Client: What is the target, and where does the binder sit?

Consultant: It is a YgiT-type zinc finger domain-containing protein from Actinomycetota, possibly just one domain of it. The site spans helical surfaces and an arginine-rich loop.

Client: The target sequence is: MCPQCAAPLAPAPAPGDECTVGTVAAVVEQRPRWRCRHGHDAGPVLTAARVHDEVVALVAMARRRRLRGDDRCANCGAALTMPARRTVWPLTLTDPDGTVAVTLTLDLPATRCPDCGRDQVPARSVDDVLTTTERLFADG

The starting design, a 79-residue minibinder, is: MLREYEGSLEYDGYIYHYKVFEYESADPNYYTYVGSVYREDDPDDPPLFAFQMKVEKLSEEEVLKRAAEEIIEILEEDQ

Backbone model:
Amino acid sequence: MCPQCAAPLAPAPAPGDECTVGTVAAVVEQRPRWRCRHGHDAGPVLTAARVHDEVVALVAMARRRRLRGDDRCANCGAALTMPARRTVWPLTLTDPDGTVAVTLTLDLPATRCPDCGRDQVPARSVDDVLTTTERLFADG
Amino acid sequence: MLREYEGSLEYDGYIYHYKVFEYESADPNYYTYVGSVYREDDPDDPPLFAFQMKVEKLSEEEVLKRAAEEIIEILEEDQ
Repeated sequence: MCPQCAAPLAPAPAPGDECTVGTVAAVVEQRPRWRCRHGHDAGPVLTAARVHDEVVALVAMARRRRLRGDDRCANCGAALTMPARRTVWPLTLTDPDGTVAVTLTLDLPATRCPDCGRDQVPARSVDDVLTTTERLFADG
Repeated sequence: MLREYEGSLEYDGYIYHYKVFEYESADPNYYTYVGSVYREDDPDDPPLFAFQMKVEKLSEEEVLKRAAEEIIEILEEDQ
């Protein structure tokens, strides 16, 4: 319900954006707003807190470096000897009720684990992804 | 990002430096803490690994204690 007039809110489209931090490039296709029929803006449909909840899952994909020996897959512990390559991940962001779905595209370095098949990203990329999403969703 | 914390710890003869960043969660009962762990003797080296904790809001002392426990658990898995 609109906080100004109590009319129902609906998602309205608003422009996307892009941001690059370190080796991570992020693109969000749109950033919809809640609006009532009177045009009152009731804030972002996809809040920064919601987006961070979704992207923090990348911590489970952050390859682990050791002081000695090969880097390791964070999922299964397998040695990672192949270099990272540019990889594009489209992530679907939804509001809690499923009213909208918006693609956030991440372009970042990744190495596929030879044992479990999951992509593994440098640990620095986790920080860079969180920084890009914080910038892209600063209004929410 | 709400706050940043820093700490260090010793494990098996090596010193590790770590940073922890506090984020709001869509669930108002929790906060998300994301940490990065570095070798102490080369601050420009990329982080060794990352971790996260989703818990209620913690004081600085509690953040650093919980982070150290998580880091030690990860380092013990390497043994």

What kind of evidence is there?

Consultant: All structures and binding effects here are computed, and no binder has been made or tested.

Client: Is valine in place of the binder's Leu48 beneficial, detrimental or neutral?

Consultant: Highly detrimental, by prediction. Leu48, on the fourth strand, pairs its backbone with target Arg65 and packs against Arg65 and Leu67. The variant has no reliable pose, perhaps because valine is too short to fill that space.

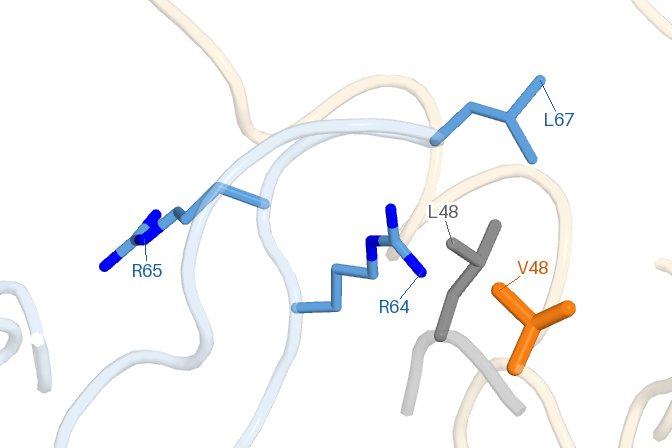
Valine in place of Leu48 near target Arg64, Arg65 and Leu67, with the old side chain gray, the new orange and target residues blue. Dashes in these pictures mark polar contacts in a single prediction; some don't hold up in repeat predictions, and the text doesn't count them.

Client: What's the verdict on asparagine in place of the binder's Gln52?

Consultant: Unfavourable, with weaker predicted binding. Both amides rest against target Val56 and Val59 from the fourth strand, so the contacts don't explain the loss.

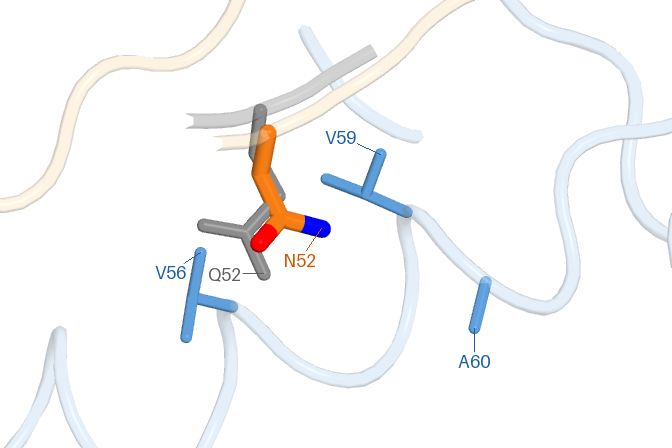
Asparagine in place of Gln52, near target Val56, Val59 and Ala60.

Client: Does glycine in place of Ala26 weaken or strengthen the grip?

Consultant: It weakens the predicted grip greatly. This loop alanine touches target Arg50 and hydrogen-bonds through its backbone to Asp53. Glycine leaves the placement uncertain, possibly because losing the methyl loosens the loop.

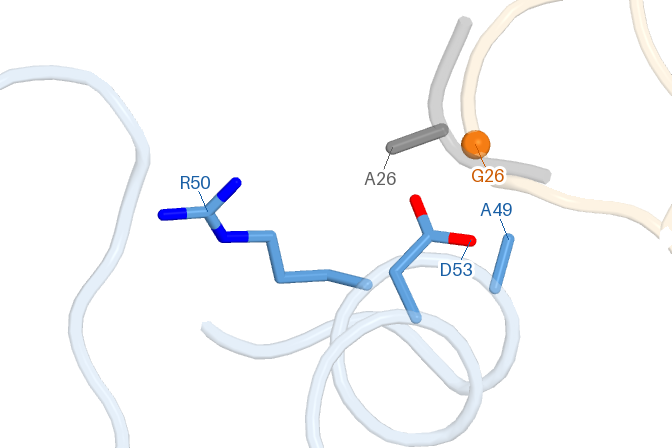
Glycine in place of Ala26, overlaid on the earlier pose near target Ala49, Arg50 and Asp53.

Client: Does threonine in place of Tyr23 give the target a stronger partner?

Consultant: No, a much weaker one in prediction. The tyrosine, on the second strand, lies against target His52 and Leu130. Threonine probably cannot cover both, and no dependable pose emerges.

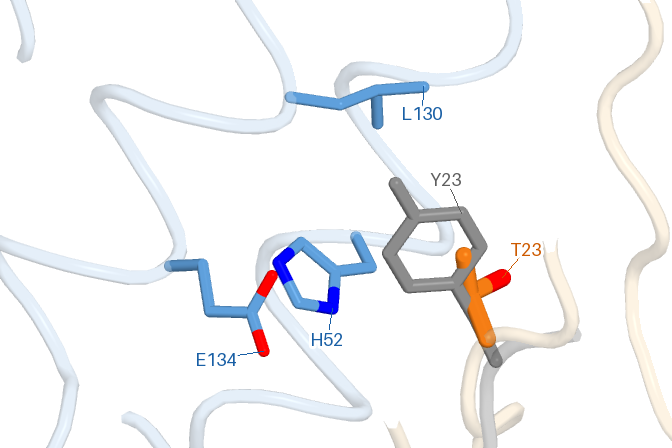
Threonine in place of Tyr23, overlaid on the earlier pose near target His52, Leu130 and Glu134.

Client: Is phenylalanine in place of Leu48 a help, a hindrance or neither?

Consultant: A major predicted hindrance. Leucine's fit against target Arg65 and Leu67 gives way to an uncertain pose. With smaller and larger side chains both losing, shape seems to matter beyond hydrophobicity.

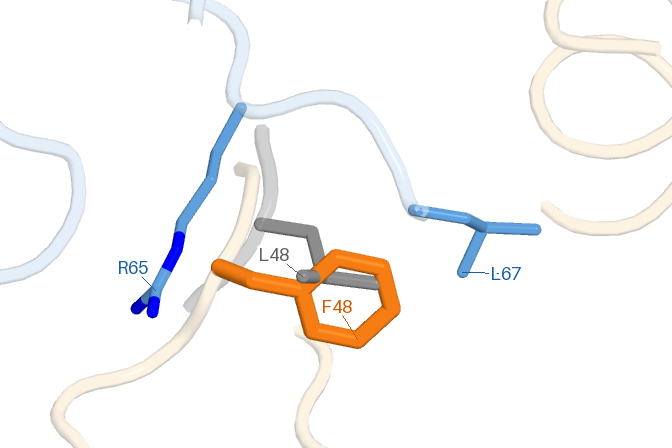
Phenylalanine in place of Leu48, near target Arg65 and Leu67.

Client: With glycine in place of Ala26 and phenylalanine in place of Ser36, is binding more or less avid?

Consultant: Far less avid, as modelled. Ser36, on the third strand, hydrogen-bonds to target Asp127, which phenylalanine cannot do. But glycine alone already leaves no trustworthy pose, so this says little about phenylalanine.

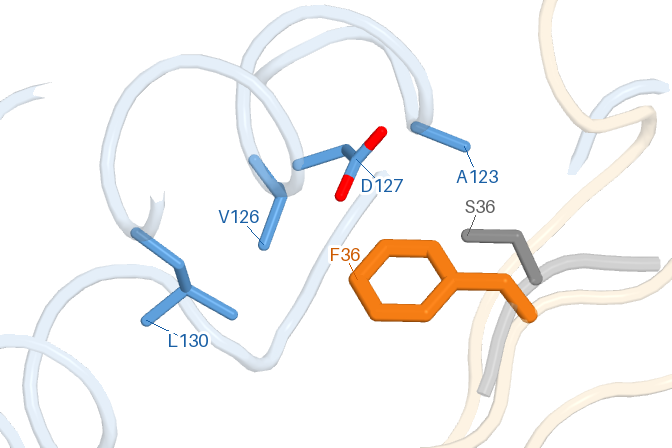
Phenylalanine in place of Ser36, near target Ala123, Val126, Asp127 and Leu130.

Client: Which label fits glutamate in place of Asp27 with asparagine in place of Tyr38?

Consultant: Strongly detrimental, in prediction, with no settled pose. Asp27, in a loop, only grazes target Asp53, and Tyr38, on the third strand, only grazes Asp127. Such faint contacts don't explain it, and neither swap can be singled out.

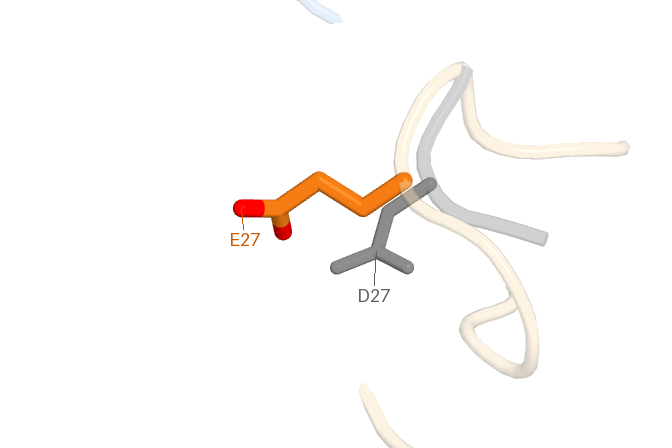
Glutamate in place of Asp27, with no target residue close enough to draw.

Client: And the verdict on glutamate in place of Pro46?

Consultant: Favourable: predicted binding improves, and this becomes the current lead. The loop position keeps its backbone hydrogen bond to target Arg65 and adds a salt bridge to Arg124, so complementary charge probably helps. The binder's Asp42 and Asp44 take over from Asp45 in bridging to Arg65, while Asp42 replaces Tyr14 and Tyr16 against target Leu67.

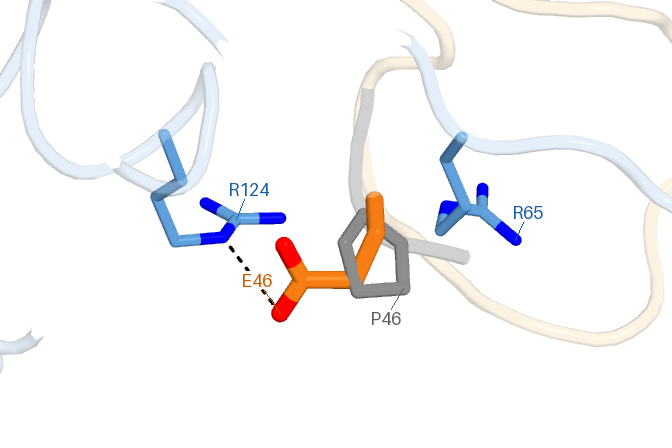
Glutamate in place of Pro46, near target Arg65 and Arg124.

Client: What happens to the grip with lysine in place of Phe21 and alanine in place of Glu24?

Consultant: It is predicted to strengthen, and both second-strand swaps join the current lead. Phe21 has no steady target contact, whereas lysine forms a salt bridge with target Asp127, which loses its hydrogen bond to the binder's Ser36. Glu24 brushes target Ala49, and alanine brushes Ala49 and Asp53. The bridge is a plausible cause, but neither swap is isolated.

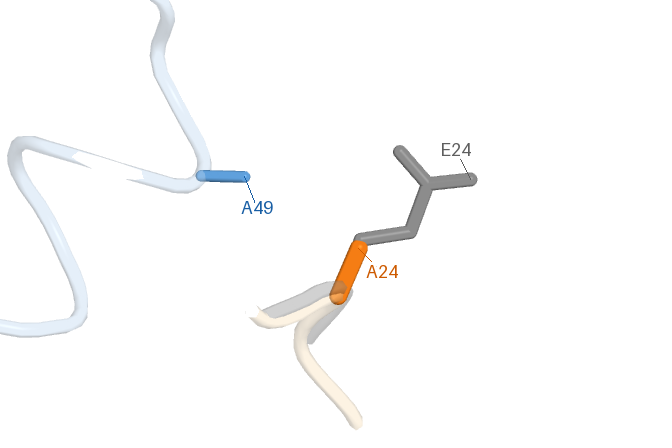
Alanine in place of Glu24, near target Ala49.

Client: Does histidine in place of Leu48, with tyrosine in place of Phe49, make a stronger partner?

Consultant: No, a weaker one, as computed. The pose shifts, and histidine loses leucine's backbone pairing with target Arg65, only skimming Arg66, Leu67 and Ala123. Its neighbour's ring moves from target Arg64 to Arg65 and Leu67, and the binder's Asp42 and Asp44 lose their salt bridges. Either swap could be responsible.

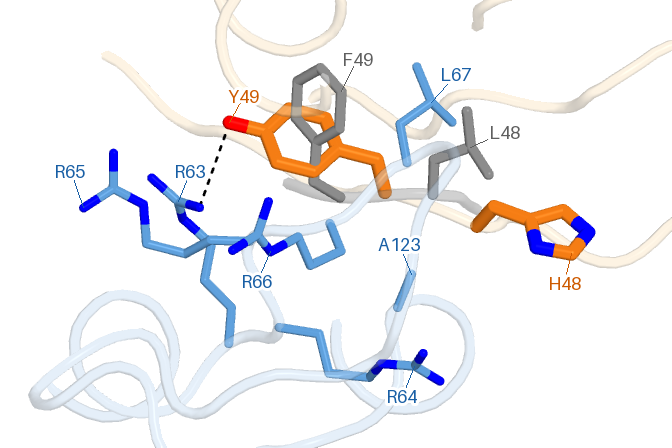
Histidine in place of Leu48 and tyrosine in place of Phe49, near target Arg63 through Leu67 and Ala123.

Client: Is proline in place of Leu48 a help or a hindrance?

Consultant: A severe hindrance to predicted binding. Proline has no backbone amide hydrogen, which may explain why the pairing with target Arg65 disappears. In a shifted pose it lies against target Val59, Ala123 and Val126, and the bridges from the binder's Asp42 and Asp44 are gone.

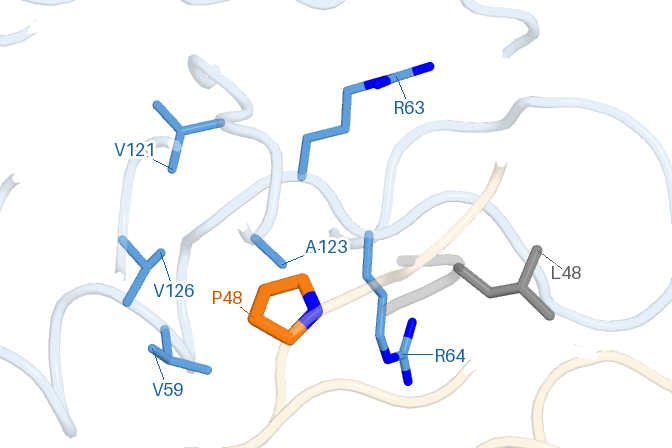
Proline in place of Leu48 near target Val59, Ala123 and Val126, with the old binder overlaid on the new pose.

Client: With just phenylalanine in place of Ser36, is binding more or less avid than the current lead's?

Consultant: More avid, by prediction, so the swap is kept. Serine has no steady target contact by now, while the ring packs against target Val126, Asp127 and Leu130, probably burying nonpolar surface. The binder's Val34 also reaches target Val59, though Ala26 stops packing against Arg50. Its earlier pairing with glycine may have masked a useful swap, although the background differs too.

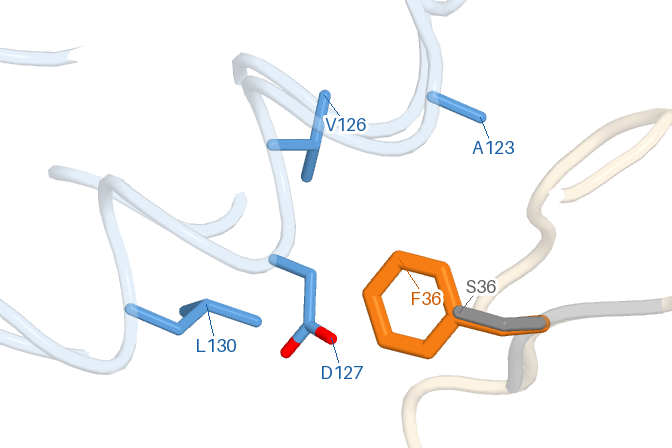
Phenylalanine in place of Ser36, near target Ala123, Val126, Asp127 and Leu130.

Client: How would you label arginine in place of Ile74?

Consultant: Neutral in prediction, so the current lead stays. Both side chains pack against target Arg64 from the binder's helix. Arginine brings like charges together, but with no evident net cost.

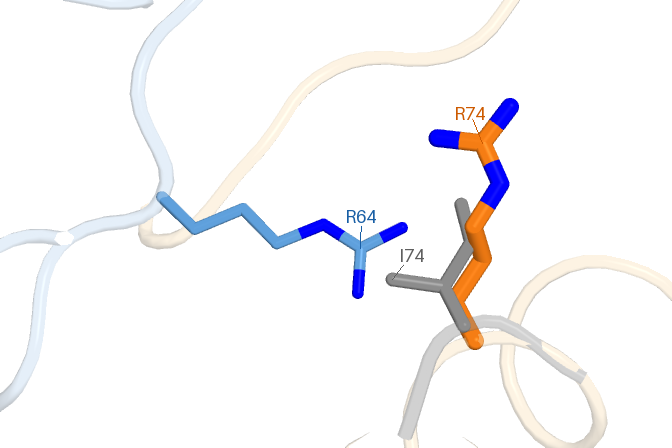
Arginine in place of Ile74, near target Arg64.

Client: What's the verdict on glutamate in place of Asp44?

Consultant: Neutral: predicted binding is about unchanged, and aspartate stays. The loop's salt bridge to target Arg65 fades to a glancing contact, suggesting that this particular bridge is dispensable.

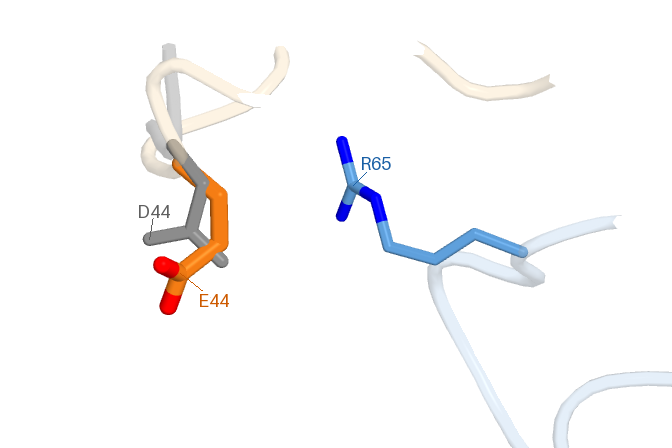
Glutamate in place of Asp44, near target Arg65.

Client: Do tyrosine in place of Glu46 and phenylalanine in place of Leu48 strengthen or weaken the grip?

Consultant: They weaken the modelled grip sharply. The pose shifts, and both positions lose their backbone bonds to target Arg65. Tyrosine meets target Ala123 without the Arg124 bridge, and phenylalanine lands on Val59, Ala60, Arg63 and Val126. That phenylalanine also loses on its own earlier, so tyrosine's share is unclear.

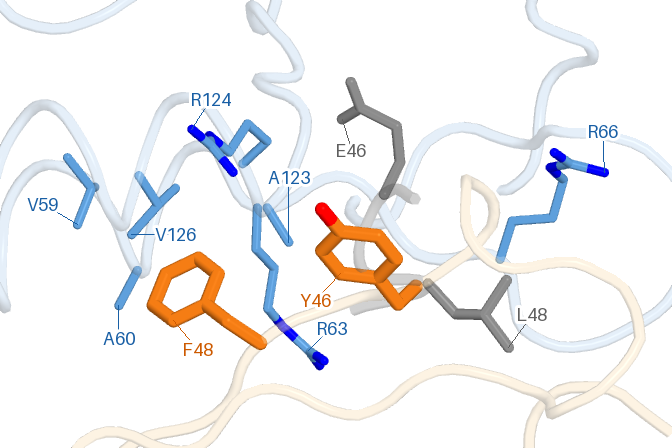
Tyrosine in place of Glu46 and phenylalanine in place of Leu48 near target Val59, Arg63, Ala123 and Arg124, with the old binder overlaid on the new pose.

Client: Does phenylalanine in place of Ala24 offer a stronger partner?

Consultant: No, a roughly equivalent one in prediction, so alanine stays. Like alanine, the ring only brushes target Ala49 and Asp53, now also His52. Elsewhere the binder's Lys19 bridges to target Asp127 and Tyr23 engages Glu134, without a clear gain.

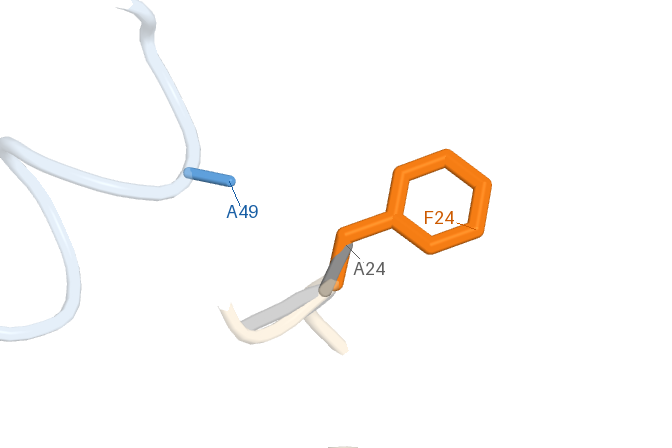
Phenylalanine in place of Ala24, near target Ala49.

Client: Is phenylalanine in place of Met1 a help or a hindrance?

Consultant: Neither, by prediction, and methionine stays. Both hydrogen-bond to target Glu134 through the backbone, which probably makes the side chain secondary. The binder's Asp78 gains contact with target Arg66, while Phe36 loses Leu130.

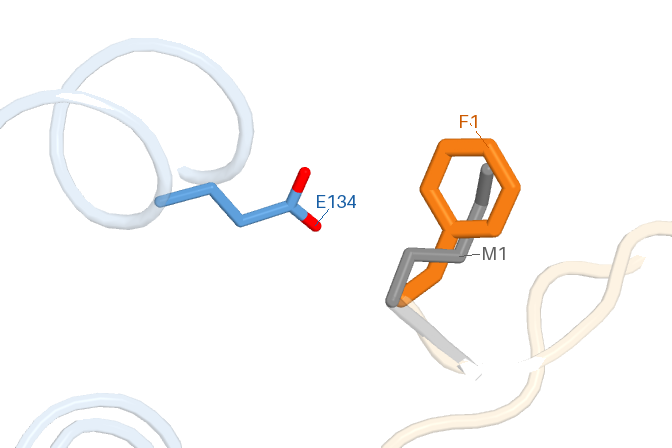
Phenylalanine in place of Met1, near target Glu134.

Client: Which design is best overall?

Consultant: The one carrying Lys21, Ala24, Phe36 and Glu46. It is predicted to bind far better than the start, with a confidently modelled interface. Its sequence is: MLREYEGSLEYDGYIYHYKVKEYASADPNYYTYVGFVYREDDPDDEPLFAFQMKVEKLSEEEVLKRAAEEIIEILEEDQ

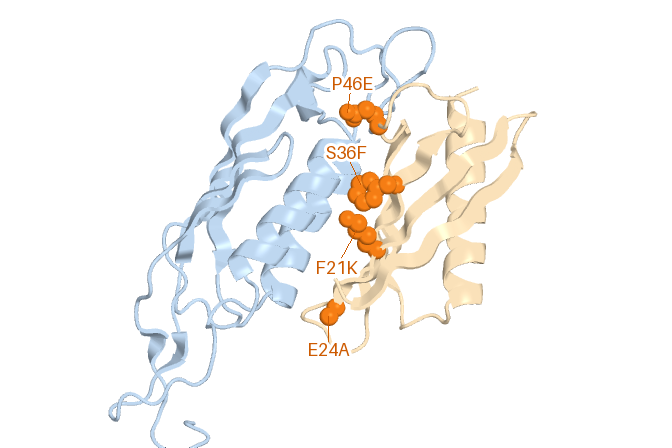
The final complex, with the target pale blue, the binder pale orange and side chains that differ from the start as orange spheres.

Client: What does this target want from a binder?

Consultant: The predictions favor leucine at binder position 48, its backbone paired with target Arg65, and acidic residues facing the arginines, notably Glu46 opposite Arg124. Against the target's helices, they favor aromatic rings, Tyr23 and Phe36, around Leu130, with Ala26 beside Asp53 and the binder's Gln52 over Val56 and Val59. Lys21 opposite target Asp127 looks useful, though its gain is shared with Ala24.

Binder positions 1, 24, 44 and 74 tolerate the swaps tried, without clear benefit. The predictions argue against replacing Leu48, shrinking Tyr23, Ala26 or Gln52, or combining Glu27 with Asn38.